# Editing a minibinder against a GIY-YIG nuclease family protein

The target is a GIY-YIG nuclease family protein from Mycobacteriales.

Target sequence: MSHTIIKPTRDEDFYVVYSSVVDAPIRCGSRAELESTYEHAAADRFARADETGTSSKLGWFGWDEQSITVREGFRPDAYPANAWAAVVARTDLRKLCESVDSSGYWNPPEGIVTWEFFDEEDDRG

Starting binder: SEAIIKKAKKLYEESDNPFLKAILNGVLARFKEAIEKGDPKAFKRAERKFYLVKKEYELMKAEQ

Here is the predicted structure of the unmutated complex.
Amino acid sequence: MSHTIIKPTRDEDFYVVYSSVVDAPIRCGSRAELESTYEHAAADRFARADETGTSSKLGWFGWDEQSITVREGFRPDAYPANAWAAVVARTDLRKLCESVDSSGYWNPPEGIVTWEFFDEEDDRG
Amino acid sequence: SEAIIKKAKKLYEESDNPFLKAILNGVLARFKEAIEKGDPKAFKRAERKFYLVKKEYELMKAEQ
């Protein structure tokens, strides 16, 4: 499964569907909202996300994972030269996801995005 | 090539998922930067990202 349900904060009814195909969120909302709009919103996946922070049976993106990589979606003038990824704190994922609007850009508050510059030797597989 | 950029713009117009639109806008910015700098490696990376986004769009469309 290339989609993972991440629960950003333990005490909120809010989830993010993260795609490893595009390395970015592709859906978000309350459990009820996702159950109505997302075909892979099975009860056991939400139960795992509630318990461990992630729907992943291998624990990827669990409570110990404090930062999430987001590769695309920001305004063109927001990208530093040679930046390959944005990193957002797990607890700020809601702010990122709620910053997307009809304009089609993520416009998060300042200070929640950290830019990373990956080496050419980074594994692409 | 401008053909793939036109495909990316068309996919943007066809999508009603704001997250996918945000990702596509990012891909389009990468194409623009690669062309402006004359960087064919950067262009090919943007092209790969476009096809990944298109794959995600098709997966999401098939599941509705």

All structures and outcomes here are computed predictions that have not been verified by measurement.

## 1. N17V

Problem: Binder Asn17, in a loop, hydrogen-bonds to the backbone of target Ile26. In predicted binding, is N17V an improvement or a regression over the starting design?

Solution: A regression, so the starting design remains the incumbent. The mutant cannot be placed reliably on the target. Valine's side chain forms no hydrogen bonds, so the loop probably loses an anchor.

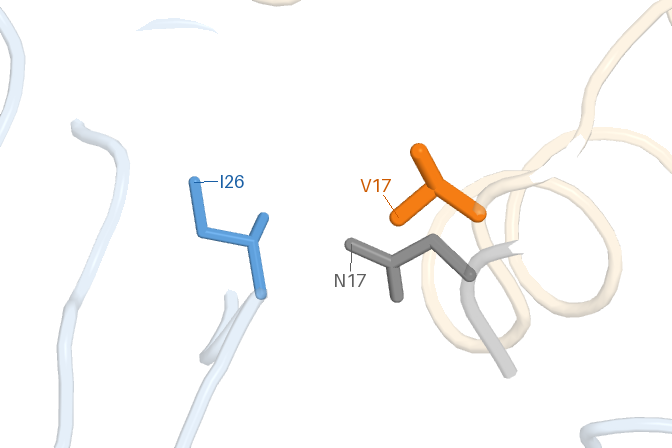
N17V beside target Ile26, with the old side chain gray, the new one orange and the target's residues blue. Here and below, any dashes link polar atoms that lie close in one sampled model; some don't hold up in repeat predictions, and the text doesn't count them.

## 2. G26A

Problem: Binder Gly26, in helix 2, only grazes target Glu72, Gly73, Phe74 and Tyr79. Is the binder predicted to bind better with G26A?

Solution: No, about the same, and glycine stays. The added methyl rests against target Gly73, apparently tolerated but of little benefit.

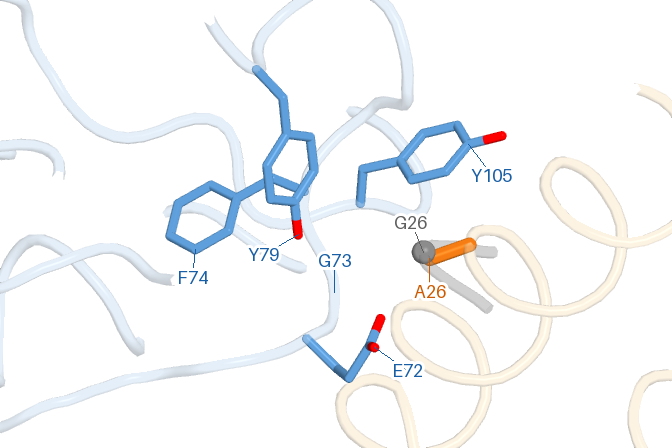
G26A with target Glu72, Gly73, Phe74 and Tyr79.

## 3. P18K and K21R

Problem: In binder helix 2, Pro18 lies against target Val100 and Lys21 brushes target Gly104. Would you expect the mutant with P18K and K21R to gain or lose affinity?

Solution: It gains predicted affinity, and both edits enter the incumbent. Each new residue keeps its predecessor's partner, so the contacts do not explain the gain. Neither edit can be credited alone.

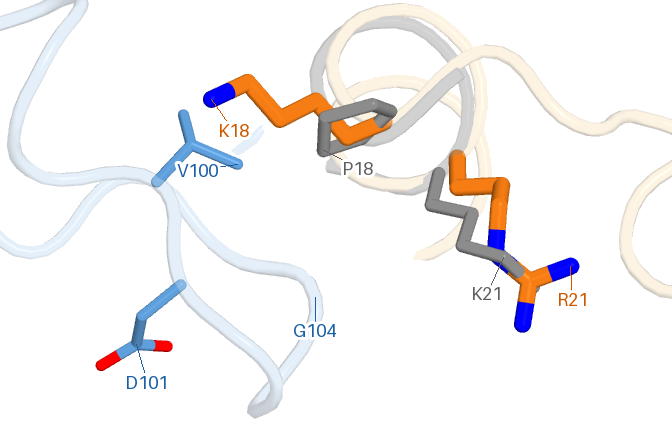
P18K and K21R with target Val100, Asp101 and Gly104.

## 4. R45Y

Problem: Binder Arg45, in helix 3, leans on target Phe118. Does R45Y improve or weaken modelled binding relative to the incumbent?

Solution: It improves modelled binding and is carried forward. Tyr45 only skims target Glu72 and Arg124, and binder Val53 loses its close fit against target Val22. These contacts offer no clear reason for the improvement.

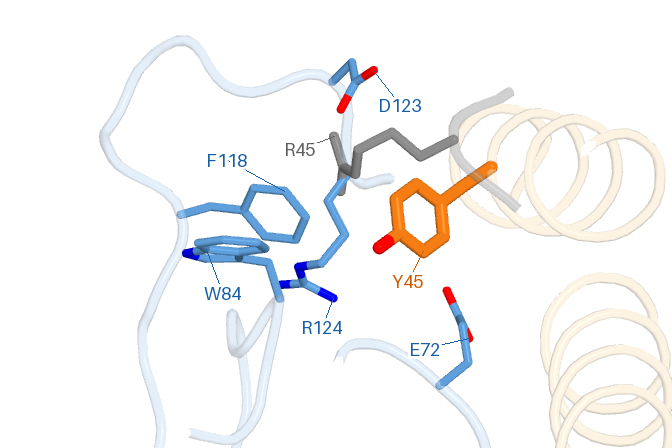
R45Y with target Glu72, Phe118 and Arg124.

## 5. I23V

Problem: Binder Ile23, in helix 2, touches target Val22 and Glu72. Does I23V give better predicted binding?

Solution: No, far worse, and the incumbent stands. Valine still meets target Glu72 but no longer reaches target Val22. In this setting, losing one carbon seems to cost a useful hydrophobic contact.

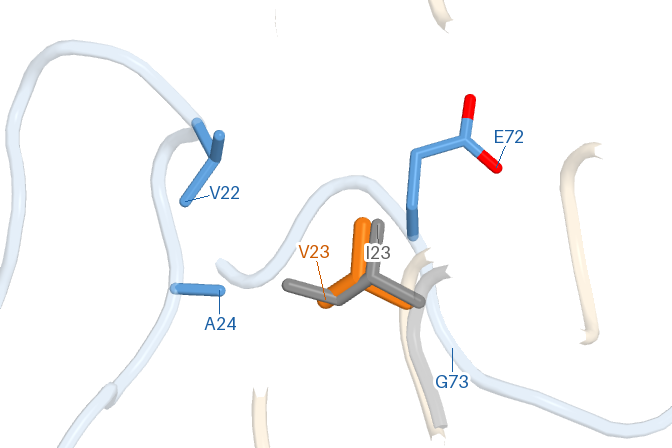
I23V with target Val22, Ala24, Glu72 and Gly73.

## 6. F19L

Problem: Binder Phe19, in helix 2, nestles among target Pro25, Ile26, Arg27, Cys28, Cys97, Val100 and Trp106. Say whether the F19L mutant gains or loses predicted affinity.

Solution: It loses a great deal, and phenylalanine stays. No dependable bound arrangement emerges. Leucine is also hydrophobic, but it probably cannot fill this largely nonpolar pocket as the broad, flat ring does.

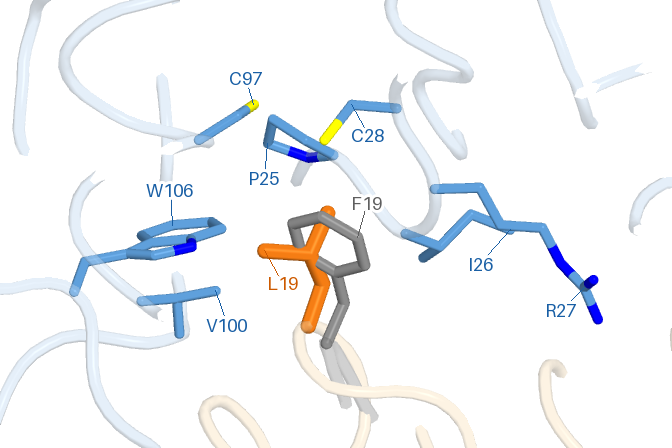
F19L with target Pro25, Ile26, Cys28, Val100 and Trp106.

## 7. K49G

Problem: Binder Lys49, in helix 3, forms a salt bridge with target Glu72 while lying near the like charge of target Arg71. Is K49G an improvement or a regression in computed binding?

Solution: A regression, so lysine stays. Glycine has no lasting target contact, although binder Val27 now meets target Glu72 and binder Arg30 reaches target Tyr79 and Ala83. The lost salt bridge, and perhaps a floppier helix, likely outweigh any relief from repulsion.

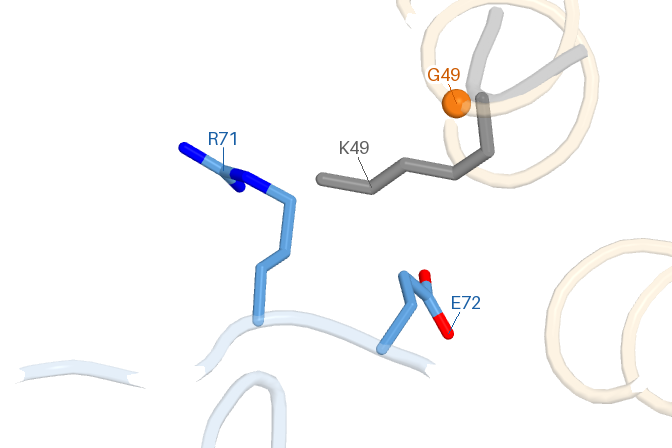
K49G with target Arg71 and Glu72.

## 8. E63K

Problem: Binder Glu63, near the end of helix 3, rests against target Glu39 and His40. Should we expect better binding with E63K?

Solution: No, the prediction is worse, and the edit is dropped. Lysine touches the same residues, so the contacts leave the loss unexplained. One possibility is that a positive charge is unwelcome near target Arg27.

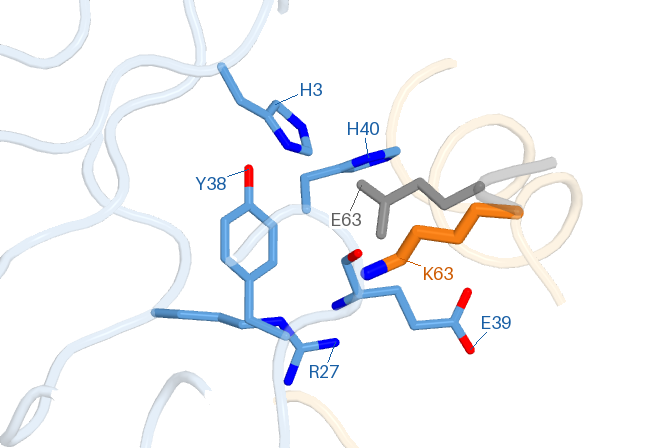
E63K with target Arg27, Glu39 and His40.

## 9. I23A and Y45E

Problem: Binder Ile23 spans target Val22 and Glu72, while binder Tyr45 lightly touches target Glu72 and Arg124. Does the mutant with I23A and Y45E gain or lose modelled affinity?

Solution: It loses heavily, and neither edit is kept. Ala23 retains only target Val22, and Glu45 finds no consistent partner. New contacts form at target Ser102 and Ser103, but binder Asn17 loses its hydrogen bond, and binder Ala22 and Ala29 part from target Tyr105 and Pro76, respectively. Alanine's short reach or a new negative charge near target Glu72 could be responsible, but the two cannot be separated here.

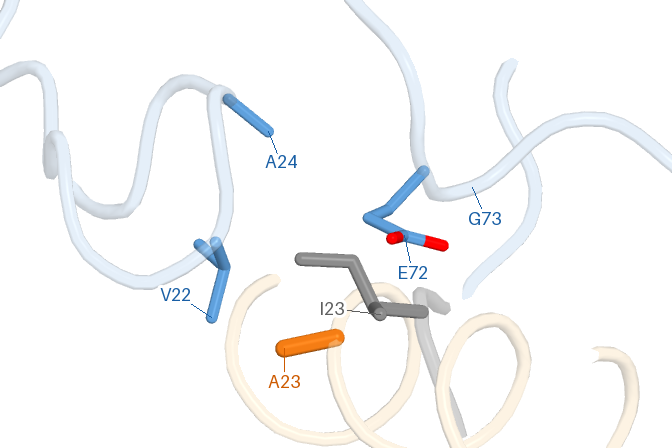
I23A with target Val22, Ala24, Glu72 and Gly73.

## 10. F19L and E63W

Problem: Binder Phe19 occupies the pocket around target Ile26 and Trp106, and binder Glu63 adjoins target Glu39 and His40. Do F19L and E63W together mark an improvement or a regression in predicted binding?

Solution: A large regression, and both are discarded. The mutant has no trustworthy placement on the target. F19L alone does the same, which likely accounts for this result and leaves the effect of E63W unknown.

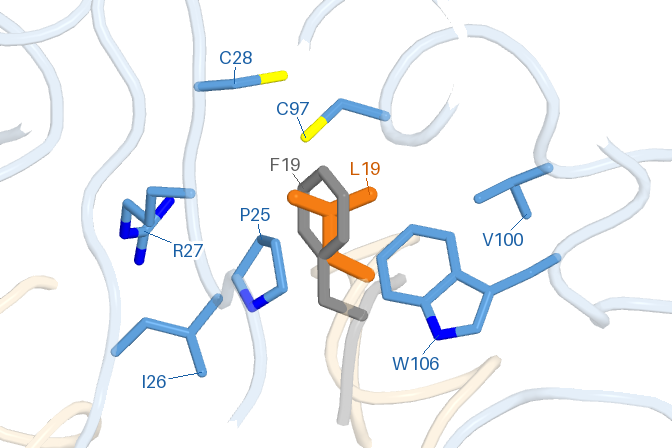
F19L with target Ile26, Arg27, Cys97 and Trp106.

## 11. A22L

Problem: Binder Ala22, in helix 2, sits against target Tyr105. Does the modelled binder bind better with A22L?

Solution: No, worse, so alanine stays. Leucine reaches target Gly73, Val100, Gly104, Tyr105 and Trp106, but binder Phe19 loses touch with target Val100. The extra bulk may disturb the seating of that ring, showing how added contacts can come at a price.

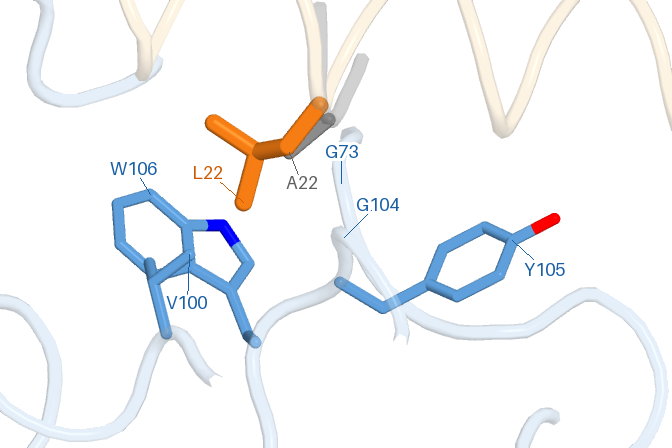
A22L with target Gly73, Val100, Tyr105 and Trp106.

## 12. V53A

Problem: Binder Val53, in helix 3, now makes only glancing contact with target Val22. Decide whether the V53A mutant gains or loses predicted affinity.

Solution: It gains, and becomes the incumbent. Alanine touches target Val22 just as lightly, so no new contact explains the result. Its small size or stronger preference for helices may help the binder settle.

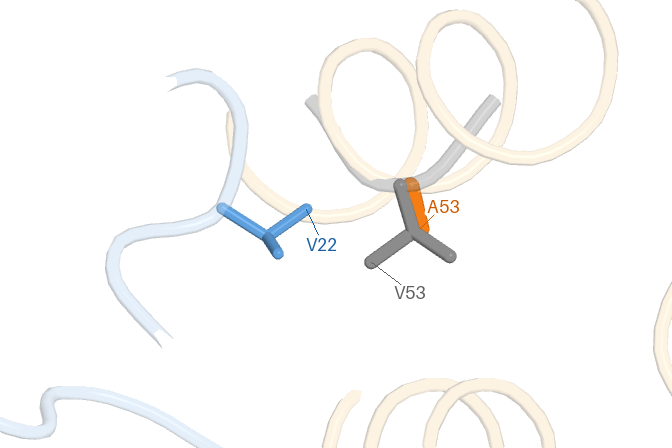
V53A with target Val22.

## 13. A22E

Problem: In the new incumbent, binder Ala22 meets target Gly73, and its backbone hydrogen-bonds to that of target Gly104. Is A22E a step forward or back in predicted binding?

Solution: A long step back, and the edit is dropped. How this mutant would sit on the target is uncertain. Taken with A22L, this suggests a cramped site, where glutamate adds the cost of burying a charge.

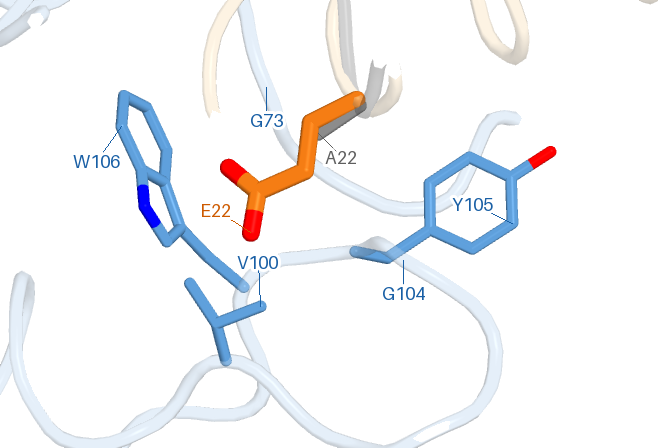
A22E, laid onto the earlier design's pose, with target Gly73, Gly104, Tyr105 and Trp106.

## 14. E56F

Problem: Binder Glu56, in helix 3, hydrogen-bonds to target His3 and Ser19 and lies along target Val22 and Ile26. Is computed binding better with E56F?

Solution: No, far worse, so glutamate stays. The prediction yields no convincing complex. Phenylalanine cannot replace the carboxylate's hydrogen bonds, and its ring may also be too bulky here.

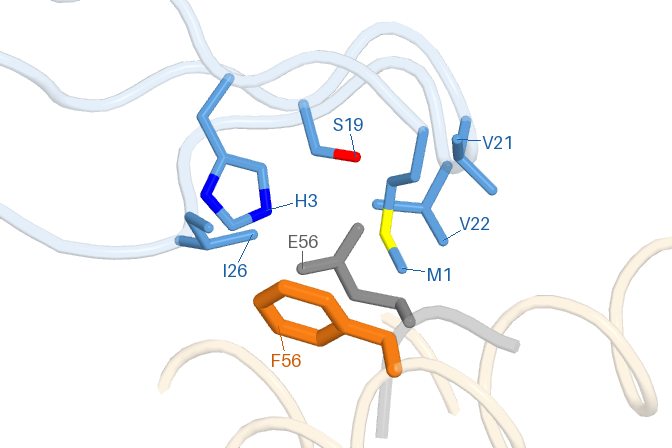
E56F with target His3, Ser19, Val22 and Ile26.

## 15. N17R and L59I

Problem: Binder Asn17 hydrogen-bonds to the backbone of target Ile26, and binder Leu59, in helix 3, grazes target Ser2 and Val21. Do N17R and L59I together raise or lower predicted affinity?

Solution: They lower it sharply, and neither is kept. The bound position becomes unreliable. The earlier N17V result points toward the loss of asparagine, whose short amide a long arginine would mimic poorly, but L59I may contribute.

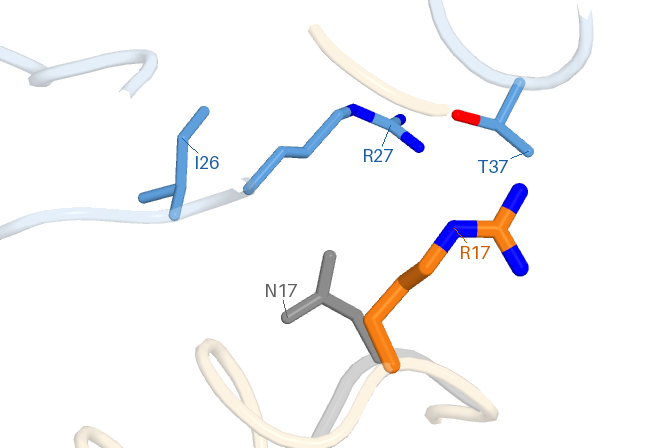
N17R with target Ile26, Arg27 and Thr37.

## 16. A62K

Problem: Binder Ala62, late in helix 3, is just within reach of target Glu39. In modelled binding, is A62K an improvement or a regression?

Solution: Neither; it performs on par, and the incumbent stands. Lysine also only brushes target Glu39, while binder Asn25 loses a hydrogen bond to the backbone of target Ser103. Position 62 is probably too peripheral for the charge to help.

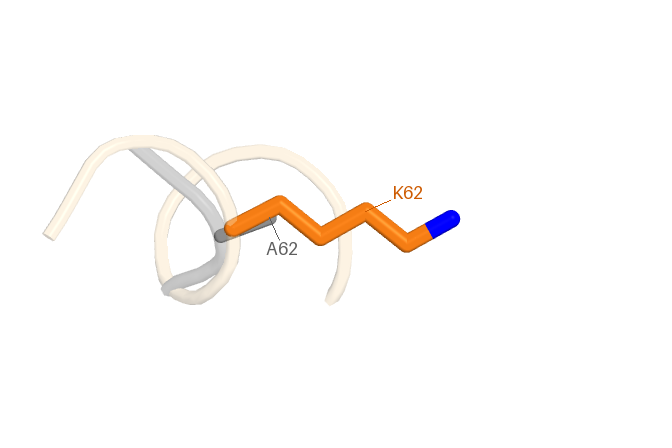
A62K, with no target residue close enough to be drawn.

## 17. I23V

Problem: Binder Ile23 still touches target Val22 and Glu72, in an incumbent that now carries V53A. Is this binder predicted to bind better with I23V?

Solution: Yes, better, and the edit is carried forward. Valine keeps both partners this time. Binder Tyr12 and Lys18 gain hydrogen bonds to the backbones of target Ser103 and Val100, respectively, and Lys18 also meets target Asp101. Only V53A distinguishes this mutant from mutant 5. Binder positions 23 and 53 both border target Val22, so the smaller Ala53 may let Val23 approach it.

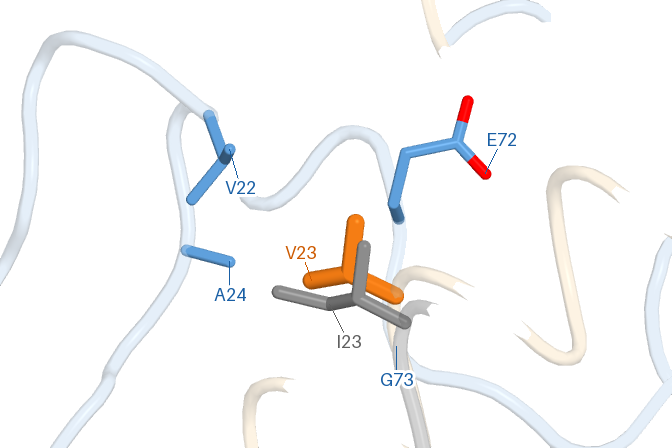
I23V with target Val22, Ala24, Glu72 and Gly73.

## 18. G26S

Problem: Binder Gly26 makes faint contact with target Glu72 and Phe74. Say whether the G26S mutant gains or loses computed affinity.

Solution: It loses a great deal, and glycine stays. Serine hydrogen-bonds to target Glu72 and Tyr79 and presses against target Gly73, with further contacts appearing elsewhere at target Tyr38 and Tyr105. However, binder Tyr12 and Lys18 give up the contacts they have just gained. Since alanine is tolerated in the starting design, serine's hydroxyl may be what shifts the helix, although the backgrounds differ.

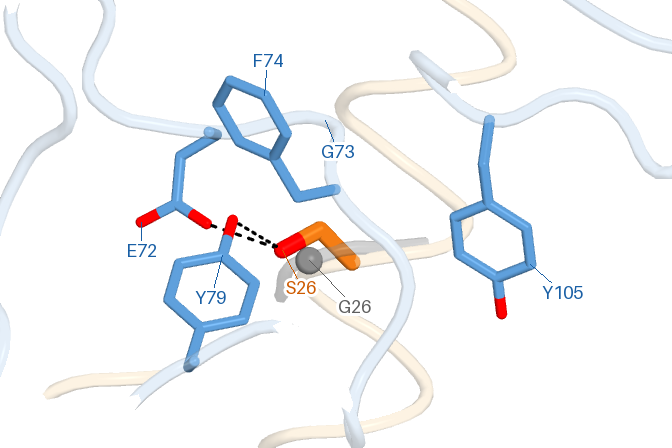
G26S with target Glu72, Gly73, Phe74 and Tyr79.

## The best design and what the target wants

The best design is mutant 17, which carries P18K, K21R, I23V, R45Y and V53A. It is predicted to bind far better than the start, with a confidently modelled interface.

Final binder: SEAIIKKAKKLYEESDNKFLRAVLNGVLARFKEAIEKGDPKAFKYAERKFYLAKKEYELMKAEQ

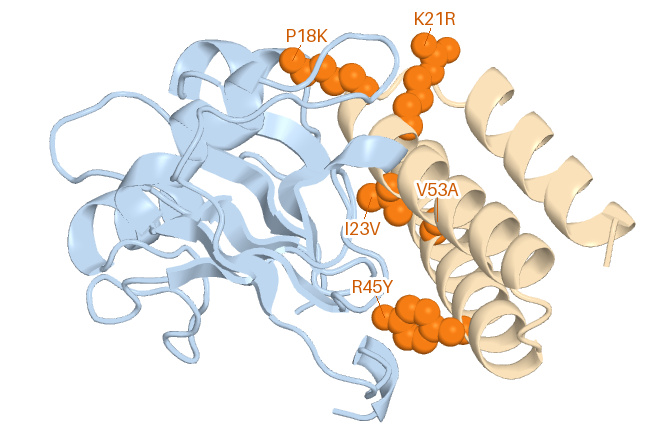
The whole final complex, with the target pale blue, the binder pale orange and the side chains that differ from the start as orange spheres.

The predictions favor an aromatic ring at binder position 19, filling the pocket around target Ile26, Cys28 and Val100. They also favor specific polar partners on the binder: Asn17 for the backbone of target Ile26, Lys49 for target Glu72, Glu56 for target His3 and Ser19, and Glu63, which in the final design pairs with target Arg27.

Small side chains are preferred at several binder positions: alanine at 22 and 53, and glycine or alanine at 26. Position 23 does best with a hydrophobic residue that reaches both target Val22 and Glu72, and valine is favored there only alongside Ala53. Binder Lys18 and Arg21 are favored as a pair, and Tyr45 helps for reasons the contacts do not reveal.

The predictions argue against shrinking binder Phe19, replacing the polar anchors, reversing the charge at 63, enlarging 22 or putting serine at 26. Extra contacts at one position can cost others nearby, so each edit should be judged across the whole interface and in the sequence that will carry it.